# A Nanobody on the Face of a PilZ Domain: A Study in Paired Mutations

The surface covered here is mixed. Exposed tryptophans, a histidine and aliphatic side chains lie on strands, bordered by a loop rich in charged and polar groups. It belongs to a PilZ domain-containing protein from a Gammaproteobacteria bacterium, and the binder is a nanobody, which reaches it mainly through its three variable loops, CDR1 to CDR3.

Target: MQMSATENSTQEMRGHSRVEVSEVIRVINRQTGMELGRLVNISDEGFMLLGSQPVSEDNILQLSLEFESGENNTSPIQIGVESLWCHSSNDQTQYWSGFYIIDISDEDLERVRHLTG

Starting nanobody: QVQLQESGGGLVQPGGSLRLSCAASGSIDSDYVVGWYRQVPGKERELVATIVGESLTEFADSARGRFTISRGNAKNTVYLQMNNLKPEDTAVYYCWSLNSGGRGEETWGQGTQVTVSS

Numbering runs sequentially along each chain as shown. Structures and outcomes alike are computed, not measured: a structure prediction model scored each modelled interface, and the effect of a mutation was inferred from that score. Every trial altered the best design so far, called the parent.

## Trial 1: serine 100 to arginine, arginine 103 to methionine

Both mutations fell in CDR3. Ser100 hydrogen-bonded to target Arg18 and Asn41 and packed against target Met48 and Trp85, while Arg103 formed a salt bridge with target Asp58. The pair is predicted to weaken binding greatly, and the parent was kept. The model could not place the variant with confidence, so no new contacts can be read. Arginine's bulk may have been too much for the space serine had filled.

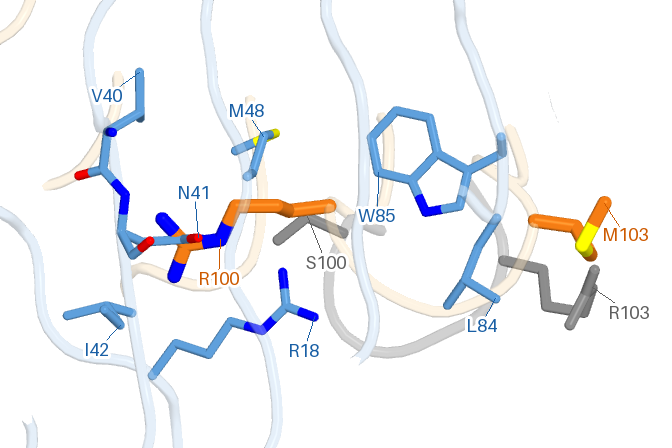
Serine 100 to arginine and arginine 103 to methionine near target Arg18, Asn41, Met48 and Trp85, with old side chains gray, new ones orange and target residues blue. Here and below, any dashes link polar atoms that lie close in one sampled model; the text goes by what most predictions agree on, which may be fewer bonds.

## Trial 2: leucine 98 to glutamate, arginine 103 to valine

Leu98, also in CDR3, packed against target Trp85, His87 and Trp96. Arg103 again supplied the salt bridge to target Asp58. By the score the double mutant was far inferior, and the parent remained. Its placement was too uncertain to show what replaced these contacts. A likely factor is glutamate's negative charge, poorly suited to a largely aromatic patch.

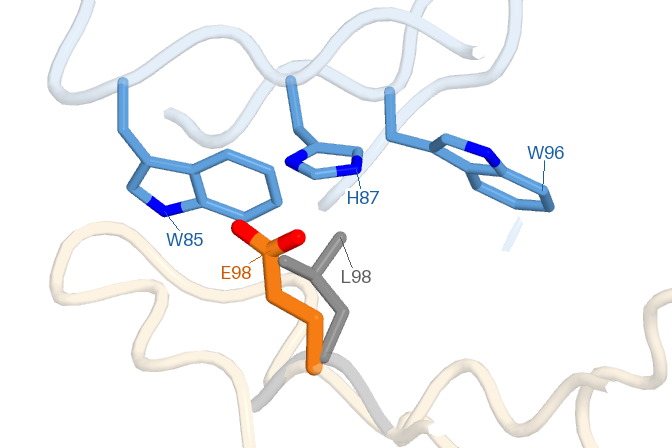
Leucine 98 to glutamate beside target Trp85, His87 and Trp96.

## Trial 3: serine 100 to tyrosine, glutamate 106 to tyrosine

Here Ser100, with its contacts to target Arg18, Asn41, Met48 and Trp85, was changed together with Glu106, a CDR3 residue that hydrogen-bonded to and packed on target His87. The prediction was strongly harmful, so the parent did not change. Again no reliable pose emerged. Tyrosine, like arginine, is much larger than serine, and crowding at position 100 is a reasonable inference, though the second tyrosine may share the blame.

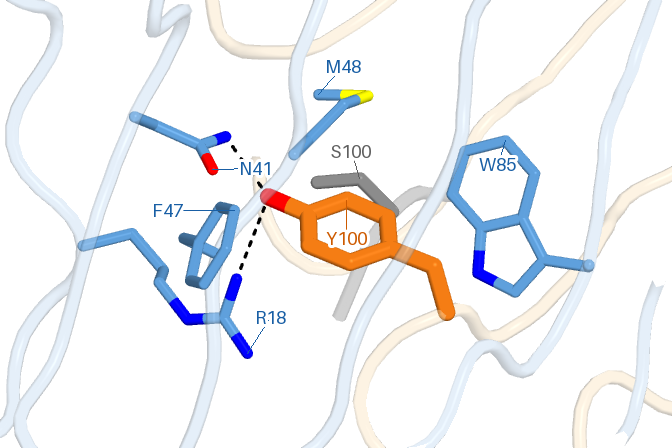
Serine 100 to tyrosine among target Arg18, Asn41, Phe47, Met48 and Trp85.

## Trial 4: glutamate 54 to asparagine, serine 100 to threonine

Glu54 in CDR2 bonded through its backbone to target Glu20. Ser100 was tested with a much smaller increase in size. The combination is predicted to weaken binding, and the parent stayed in place. Asn54 kept the backbone bond, and Thr100 kept most of serine's contacts but lost the side-chain hydrogen bond to target Arg18. Elsewhere, binder Ser30 no longer packed against target Val19 and Glu20. Even threonine's extra methyl group may be unwelcome at position 100.

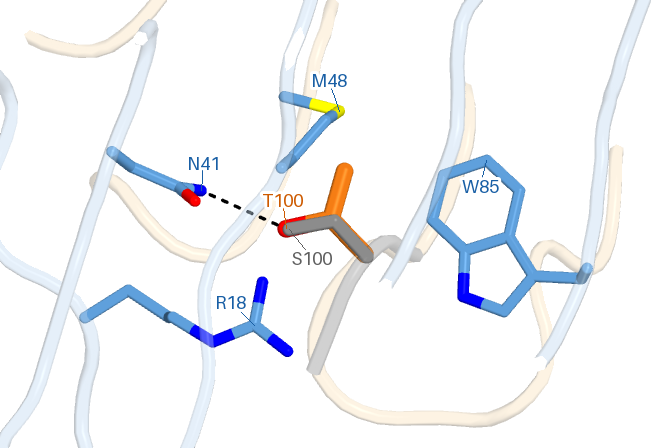
Serine 100 to threonine near target Arg18, Asn41, Met48 and Trp85.

## Trial 5: aspartate 31 to asparagine, valine 52 to isoleucine, tryptophan 96 to glutamate

This trial touched all three loops. Asp31 in CDR1 hydrogen-bonded to the backbone of target Arg18, Val52 in CDR2 packed on target Val40 and Trp96, and the binder's own Trp96 in CDR3 packed on target His87. The triple mutant was inferior by a wide margin, leaving the parent unchanged. No confident arrangement was found. Swapping a broad aromatic ring for a charged chain is a plausible cause, but the three effects cannot be separated.

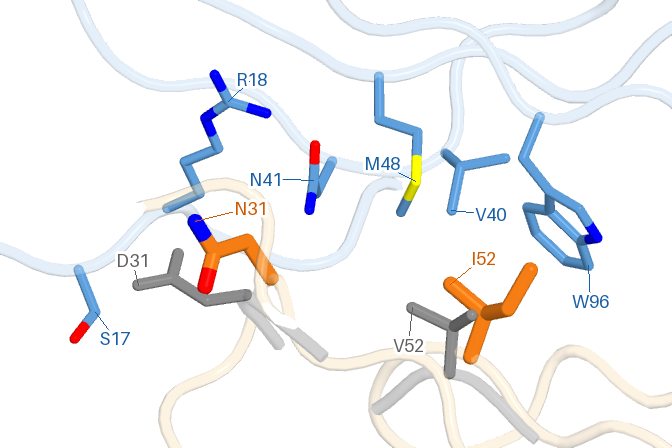
Valine 52 to isoleucine and aspartate 31 to asparagine near target Arg18, Val40, Asn41, Met48 and Trp96.

## Trial 6: serine 30 to tyrosine, glutamate 58 to lysine

Ser30 in CDR1 packed on target Val19 and Glu20 and made a backbone hydrogen bond to target Asn41. Glu58, at the end of CDR2, packed on target Leu50. Together the mutations are predicted to be harmful, and the parent held its place. Yet Tyr30 kept all of serine's contacts, Lys58 added target Gln94, and binder Asp31 newly packed on target Arg18. The contacts do not explain the loss.

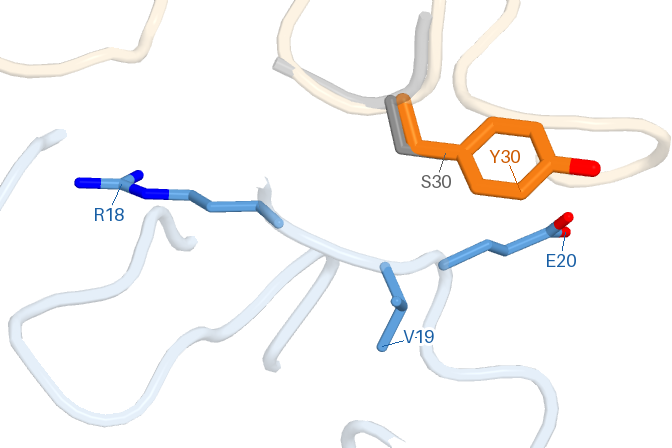
Serine 30 to tyrosine beside target Arg18, Val19 and Glu20.

## Trial 7: valine 52 to lysine, glycine 104 to phenylalanine, glutamate 106 to tyrosine

Val52 sat against target Val40 and Trp96, Gly104 in CDR3 only grazed target Trp85, and Glu106 bonded to and packed on target His87. The score put this variant far below the parent, which was retained. Its pose could not be trusted. Lysine's charge probably sits badly against the nonpolar neighbors of position 52, although either aromatic replacement could also have contributed.

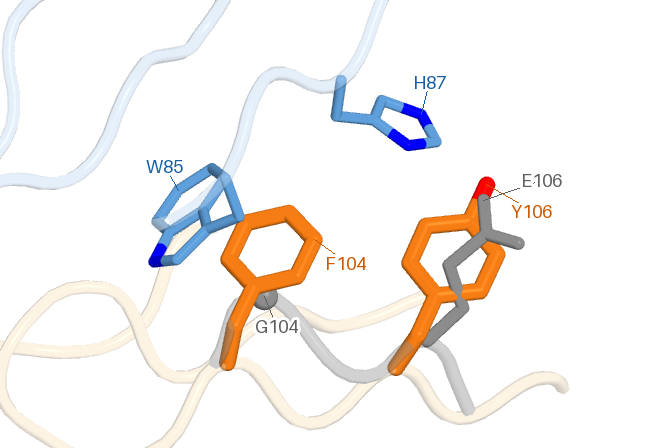
Glycine 104 to phenylalanine and glutamate 106 to tyrosine near target Trp85 and His87.

## Trial 8: aspartate 29 to tyrosine, serine 55 to proline

Asp29 in CDR1 had no lasting contact with the target. Ser55 in CDR2 hydrogen-bonded through its side chain to target Glu20. A large predicted weakening followed, and the parent was not replaced. Tyr29 found no steady partner, and Pro55 lost the link to Glu20, though binder Ser30 gained a hydrogen bond to the backbone of target Arg18. Proline's side chain cannot hydrogen-bond, which may account for part of the drop.

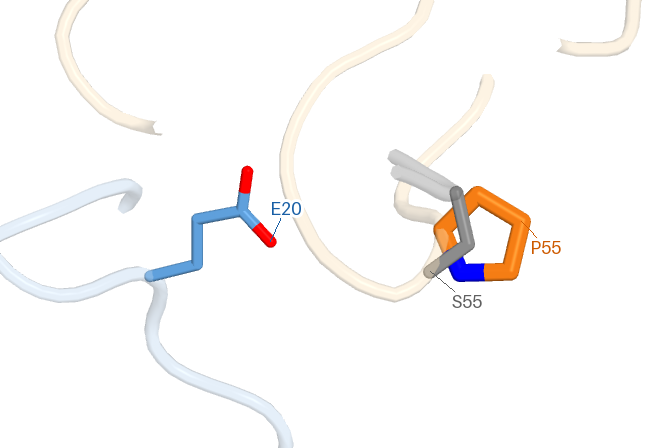
Serine 55 to proline beside target Glu20.

## Trial 9: serine 30 to alanine, serine 100 to glycine

Both mutations removed a hydroxyl group. Ser30 packed on target Val19 and Glu20 with a backbone bond to Asn41; Ser100 held its contacts with target Arg18, Asn41, Met48 and Trp85. The pair is predicted to strengthen binding, and this design became the new parent. Ala30 preserved every contact of Ser30, suggesting that the hydroxyl there was dispensable. Gly100 kept only its backbone bond to Arg18, so the contacts do not show why the pair gained.

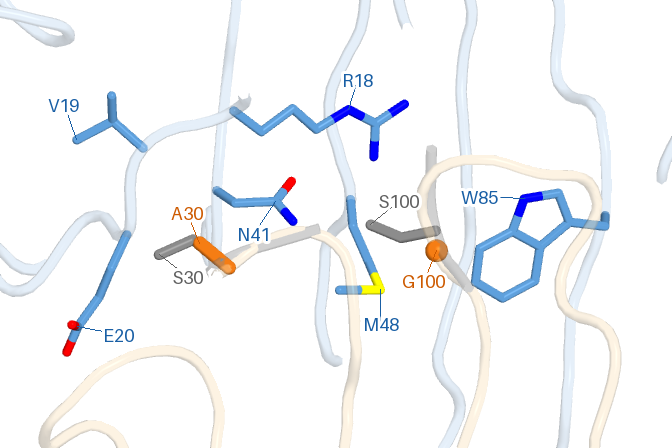
Serine 30 to alanine and serine 100 to glycine near target Arg18, Val19, Glu20, Asn41, Met48 and Trp85.

## Trial 10: glutamate 58 to aspartate, leucine 98 to tyrosine, glycine 101 to arginine

In the new parent, Glu58 packed on target Leu50, Leu98 on target Trp85, His87 and Trp96, and Gly101 in CDR3 lightly brushed target Arg18. The triple mutant was far inferior by the score, so the parent carried on. No dependable pose was available. Tyrosine is larger than leucine and carries a polar hydroxyl, which may not suit the spot Leu98 fills; the other two mutations remain possible causes.

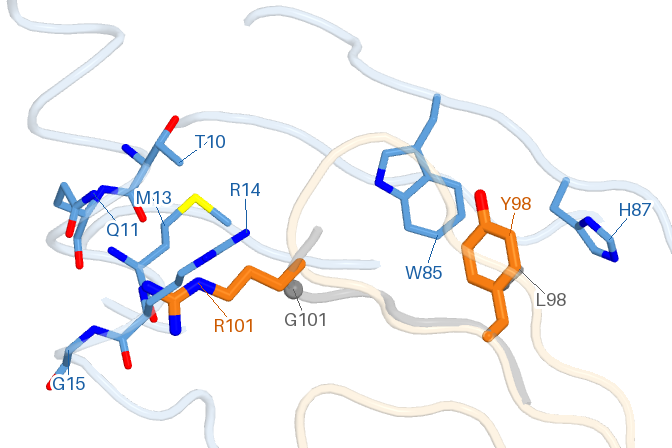
Leucine 98 to tyrosine and glycine 101 to arginine near target Arg14, Gly15, Trp85 and His87.

## Trial 11: serine 55 to alanine, glycine 104 to lysine

Ser55 now bonded to target Glu20 through both backbone and side chain, while Gly104 scarcely met target Trp85. The outcome was a predicted weakening, and the parent was kept. Ala55 retained only the backbone bond. Lys104 gained packing on Trp85 and a hydrogen bond to the backbone of target Cys86. Those gains evidently did not compensate, perhaps because the side-chain bond to Glu20 was lost.

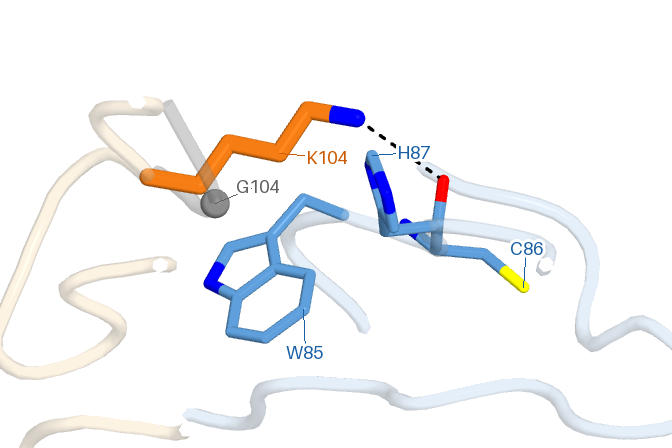
Glycine 104 to lysine beside target Trp85, Cys86 and His87.

## Trial 12: leucine 56 to valine, glycine 102 to tyrosine, glutamate 106 to leucine

Leu56 in CDR2 packed on target Glu20 and Val40 and bonded to Glu20 through its backbone. Gly102 in CDR3 made a backbone bond to target Trp85, and Glu106 engaged target His87. The prediction was severely harmful; the parent survived. The whole binder shifted. Tyr102 reached target Glu45, Gly46, Phe47, Leu84 and Tyr100, but Val56 and Leu106 nearly lost touch with the target, and binder Ala30 lost its contacts with Val19 and Asn41. The bulky Tyr102 may have forced the move.

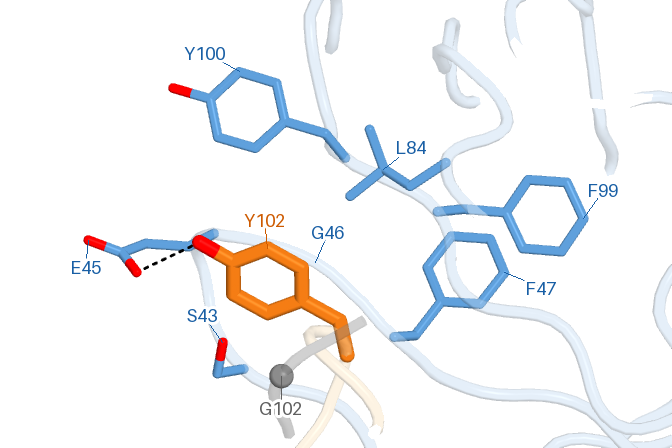
Glycine 102 to tyrosine near target Glu45, Gly46, Phe47, Leu84 and Tyr100, with the earlier binder laid onto the new pose.

## Trial 13: alanine 30 to leucine, glycine 104 to alanine

Ala30 packed on target Val19 and Glu20 and bonded to Asn41 through its backbone; Gly104 merely skimmed target Trp85. Scoring placed the double mutant well below the parent, which stood. Paradoxically, Leu30 added target Arg18 to its contacts, Ala104 packed on Trp85, and binder Asp31 formed a salt bridge with Arg18. One loss stands out: binder Leu98 came away from target Trp96. That may matter, but it hardly explains so large a drop.

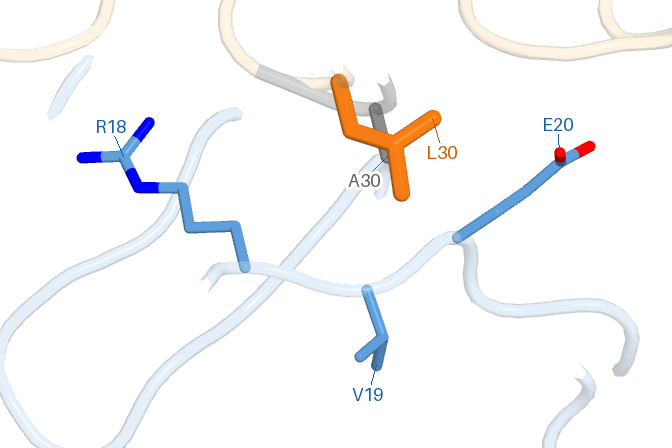
Alanine 30 to leucine beside target Arg18, Val19 and Glu20.

## Trial 14: alanine 30 to arginine, serine 55 to lysine

The starting contacts were Ala30's packing on target Val19 and Glu20 and Ser55's paired bonds to Glu20. This double mutant was inferior by the score, and the parent remained in use. Arg30 kept its backbone bond to target Asn41 but no longer packed on Val19 or Glu20. Lys55 hardly met Glu20, and binder Leu98 lost target Trp85. The lost contacts probably contributed, without showing which mutation cost more.

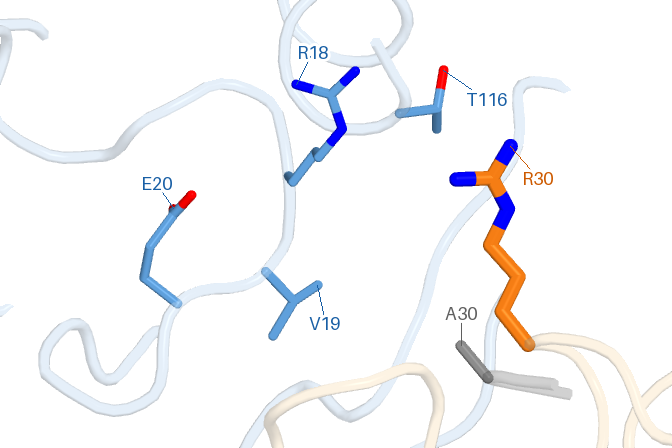
Alanine 30 to arginine near target Arg18, Val19, Glu20 and Thr116.

## Trial 15: leucine 56 to valine, glycine 101 to arginine

Each mutation had appeared before in other company. Leu56 packed on target Glu20 and Val40 and held a backbone bond to Glu20, whereas Gly101 just reached target Arg18. Together they are predicted to be helpful, and the variant became the parent. Val56 lost the backbone bond but packed on Glu20, Val40 and also Ser22. Arg101 gained a side-chain hydrogen bond to the backbone of target His16, a plausible source of the benefit.

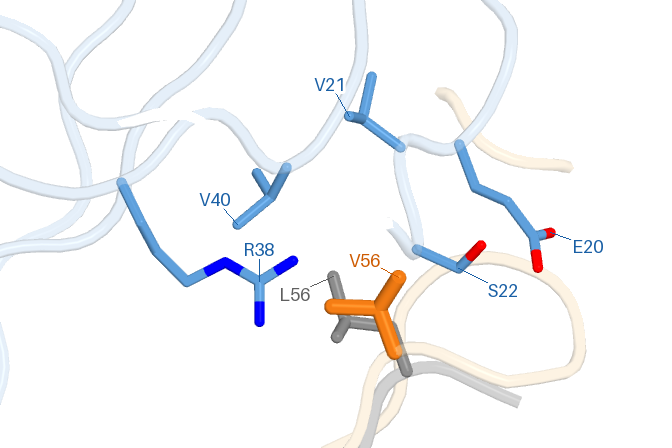
Leucine 56 to valine near target Glu20, Val21, Ser22, Arg38 and Val40.

## Trial 16: aspartate 31 to leucine, leucine 98 to valine

Asp31 packed on target Arg18, and Leu98 still filled the patch formed by target Trp85, His87 and Trp96. The change is predicted to weaken binding greatly, so the parent was retained. The model offered no confident pose from which to judge new contacts. Leucine removes a negative charge beside the positive Arg18, a probable penalty, while the shorter valine may also have filled its patch less well.

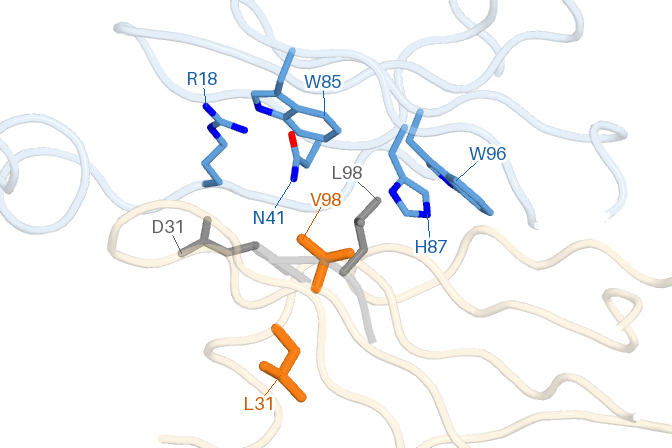
Leucine 98 to valine and aspartate 31 to leucine near target Arg18, Asn41, Trp85, His87 and Trp96.

## Trial 17: glycine 100 to serine, glycine 102 to aspartate, glutamate 106 to threonine

Gly100 had a backbone bond to target Arg18, Gly102 one to target Trp85, and Glu106 bonded to and packed on target His87. The triple mutant was superior by the score and became the parent. Ser100 recovered hydrogen bonds to Arg18 and Asn41 and packing on Met48 and Trp85, and its backbone now bonded to Trp85. Asp102 had no steady contact; Thr106 kept only the packing on His87. Ser100's regained contacts are the likeliest benefit, though no variant isolates them.

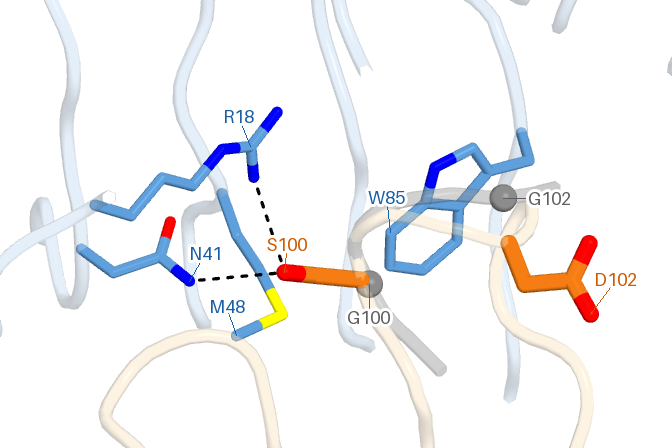
Glycine 100 to serine and glycine 102 to aspartate near target Arg18, Asn41, Met48 and Trp85.

## The final design

The last parent was the best design overall, far superior to the starting nanobody by the score. Its modelled interface is confident, but whether it binds in reality is unknown.

Final nanobody: QVQLQESGGGLVQPGGSLRLSCAASGSIDADYVVGWYRQVPGKERELVATIVGESVTEFADSARGRFTISRGNAKNTVYLQMNNLKPEDTAVYYCWSLNSRDRGETTWGQGTQVTVSS

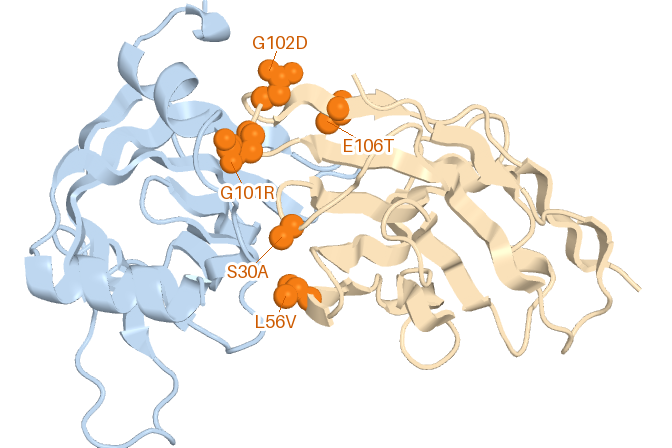
The whole final complex, with the target pale blue, the binder pale orange and the side chains that differ from the start shown as orange spheres.

## What this target wants from a binder

The predictions favor a nonpolar center. Binder Leu98 should face target Trp85, His87 and Trp96: glutamate, tyrosine and valine all appeared in strongly weakened designs, though never alone. Binder Val52 and Trp96 also look worth keeping, on thinner evidence.

Position 100 favors a small residue. Serine and glycine both featured in successful designs, while threonine, tyrosine and arginine did not. Position 30 likewise favors alanine over tyrosine, leucine or arginine, even where larger side chains gained contacts.

Near target Arg18, a negative charge at position 31 seems useful, since asparagine and leucine both accompanied large losses. Arginine at 101 can reach the backbone of target His16, but its success depended on its companions. Valine at 56 showed the same dependence.

Arg103 is best left alone: both replacements came with large losses, and in the final model it bonds to the backbone of target Leu84 and packs on Trp85. Ser55 is less certain. Every substitution there accompanied a loss, yet its bond to target Glu20 is absent from the final model. At 106, threonine was tolerated where tyrosine and leucine were not.

What to avoid, then, is bulk at positions 30, 100 and 102, charge within the aromatic patch, and the assumption that more contacts mean stronger predicted binding.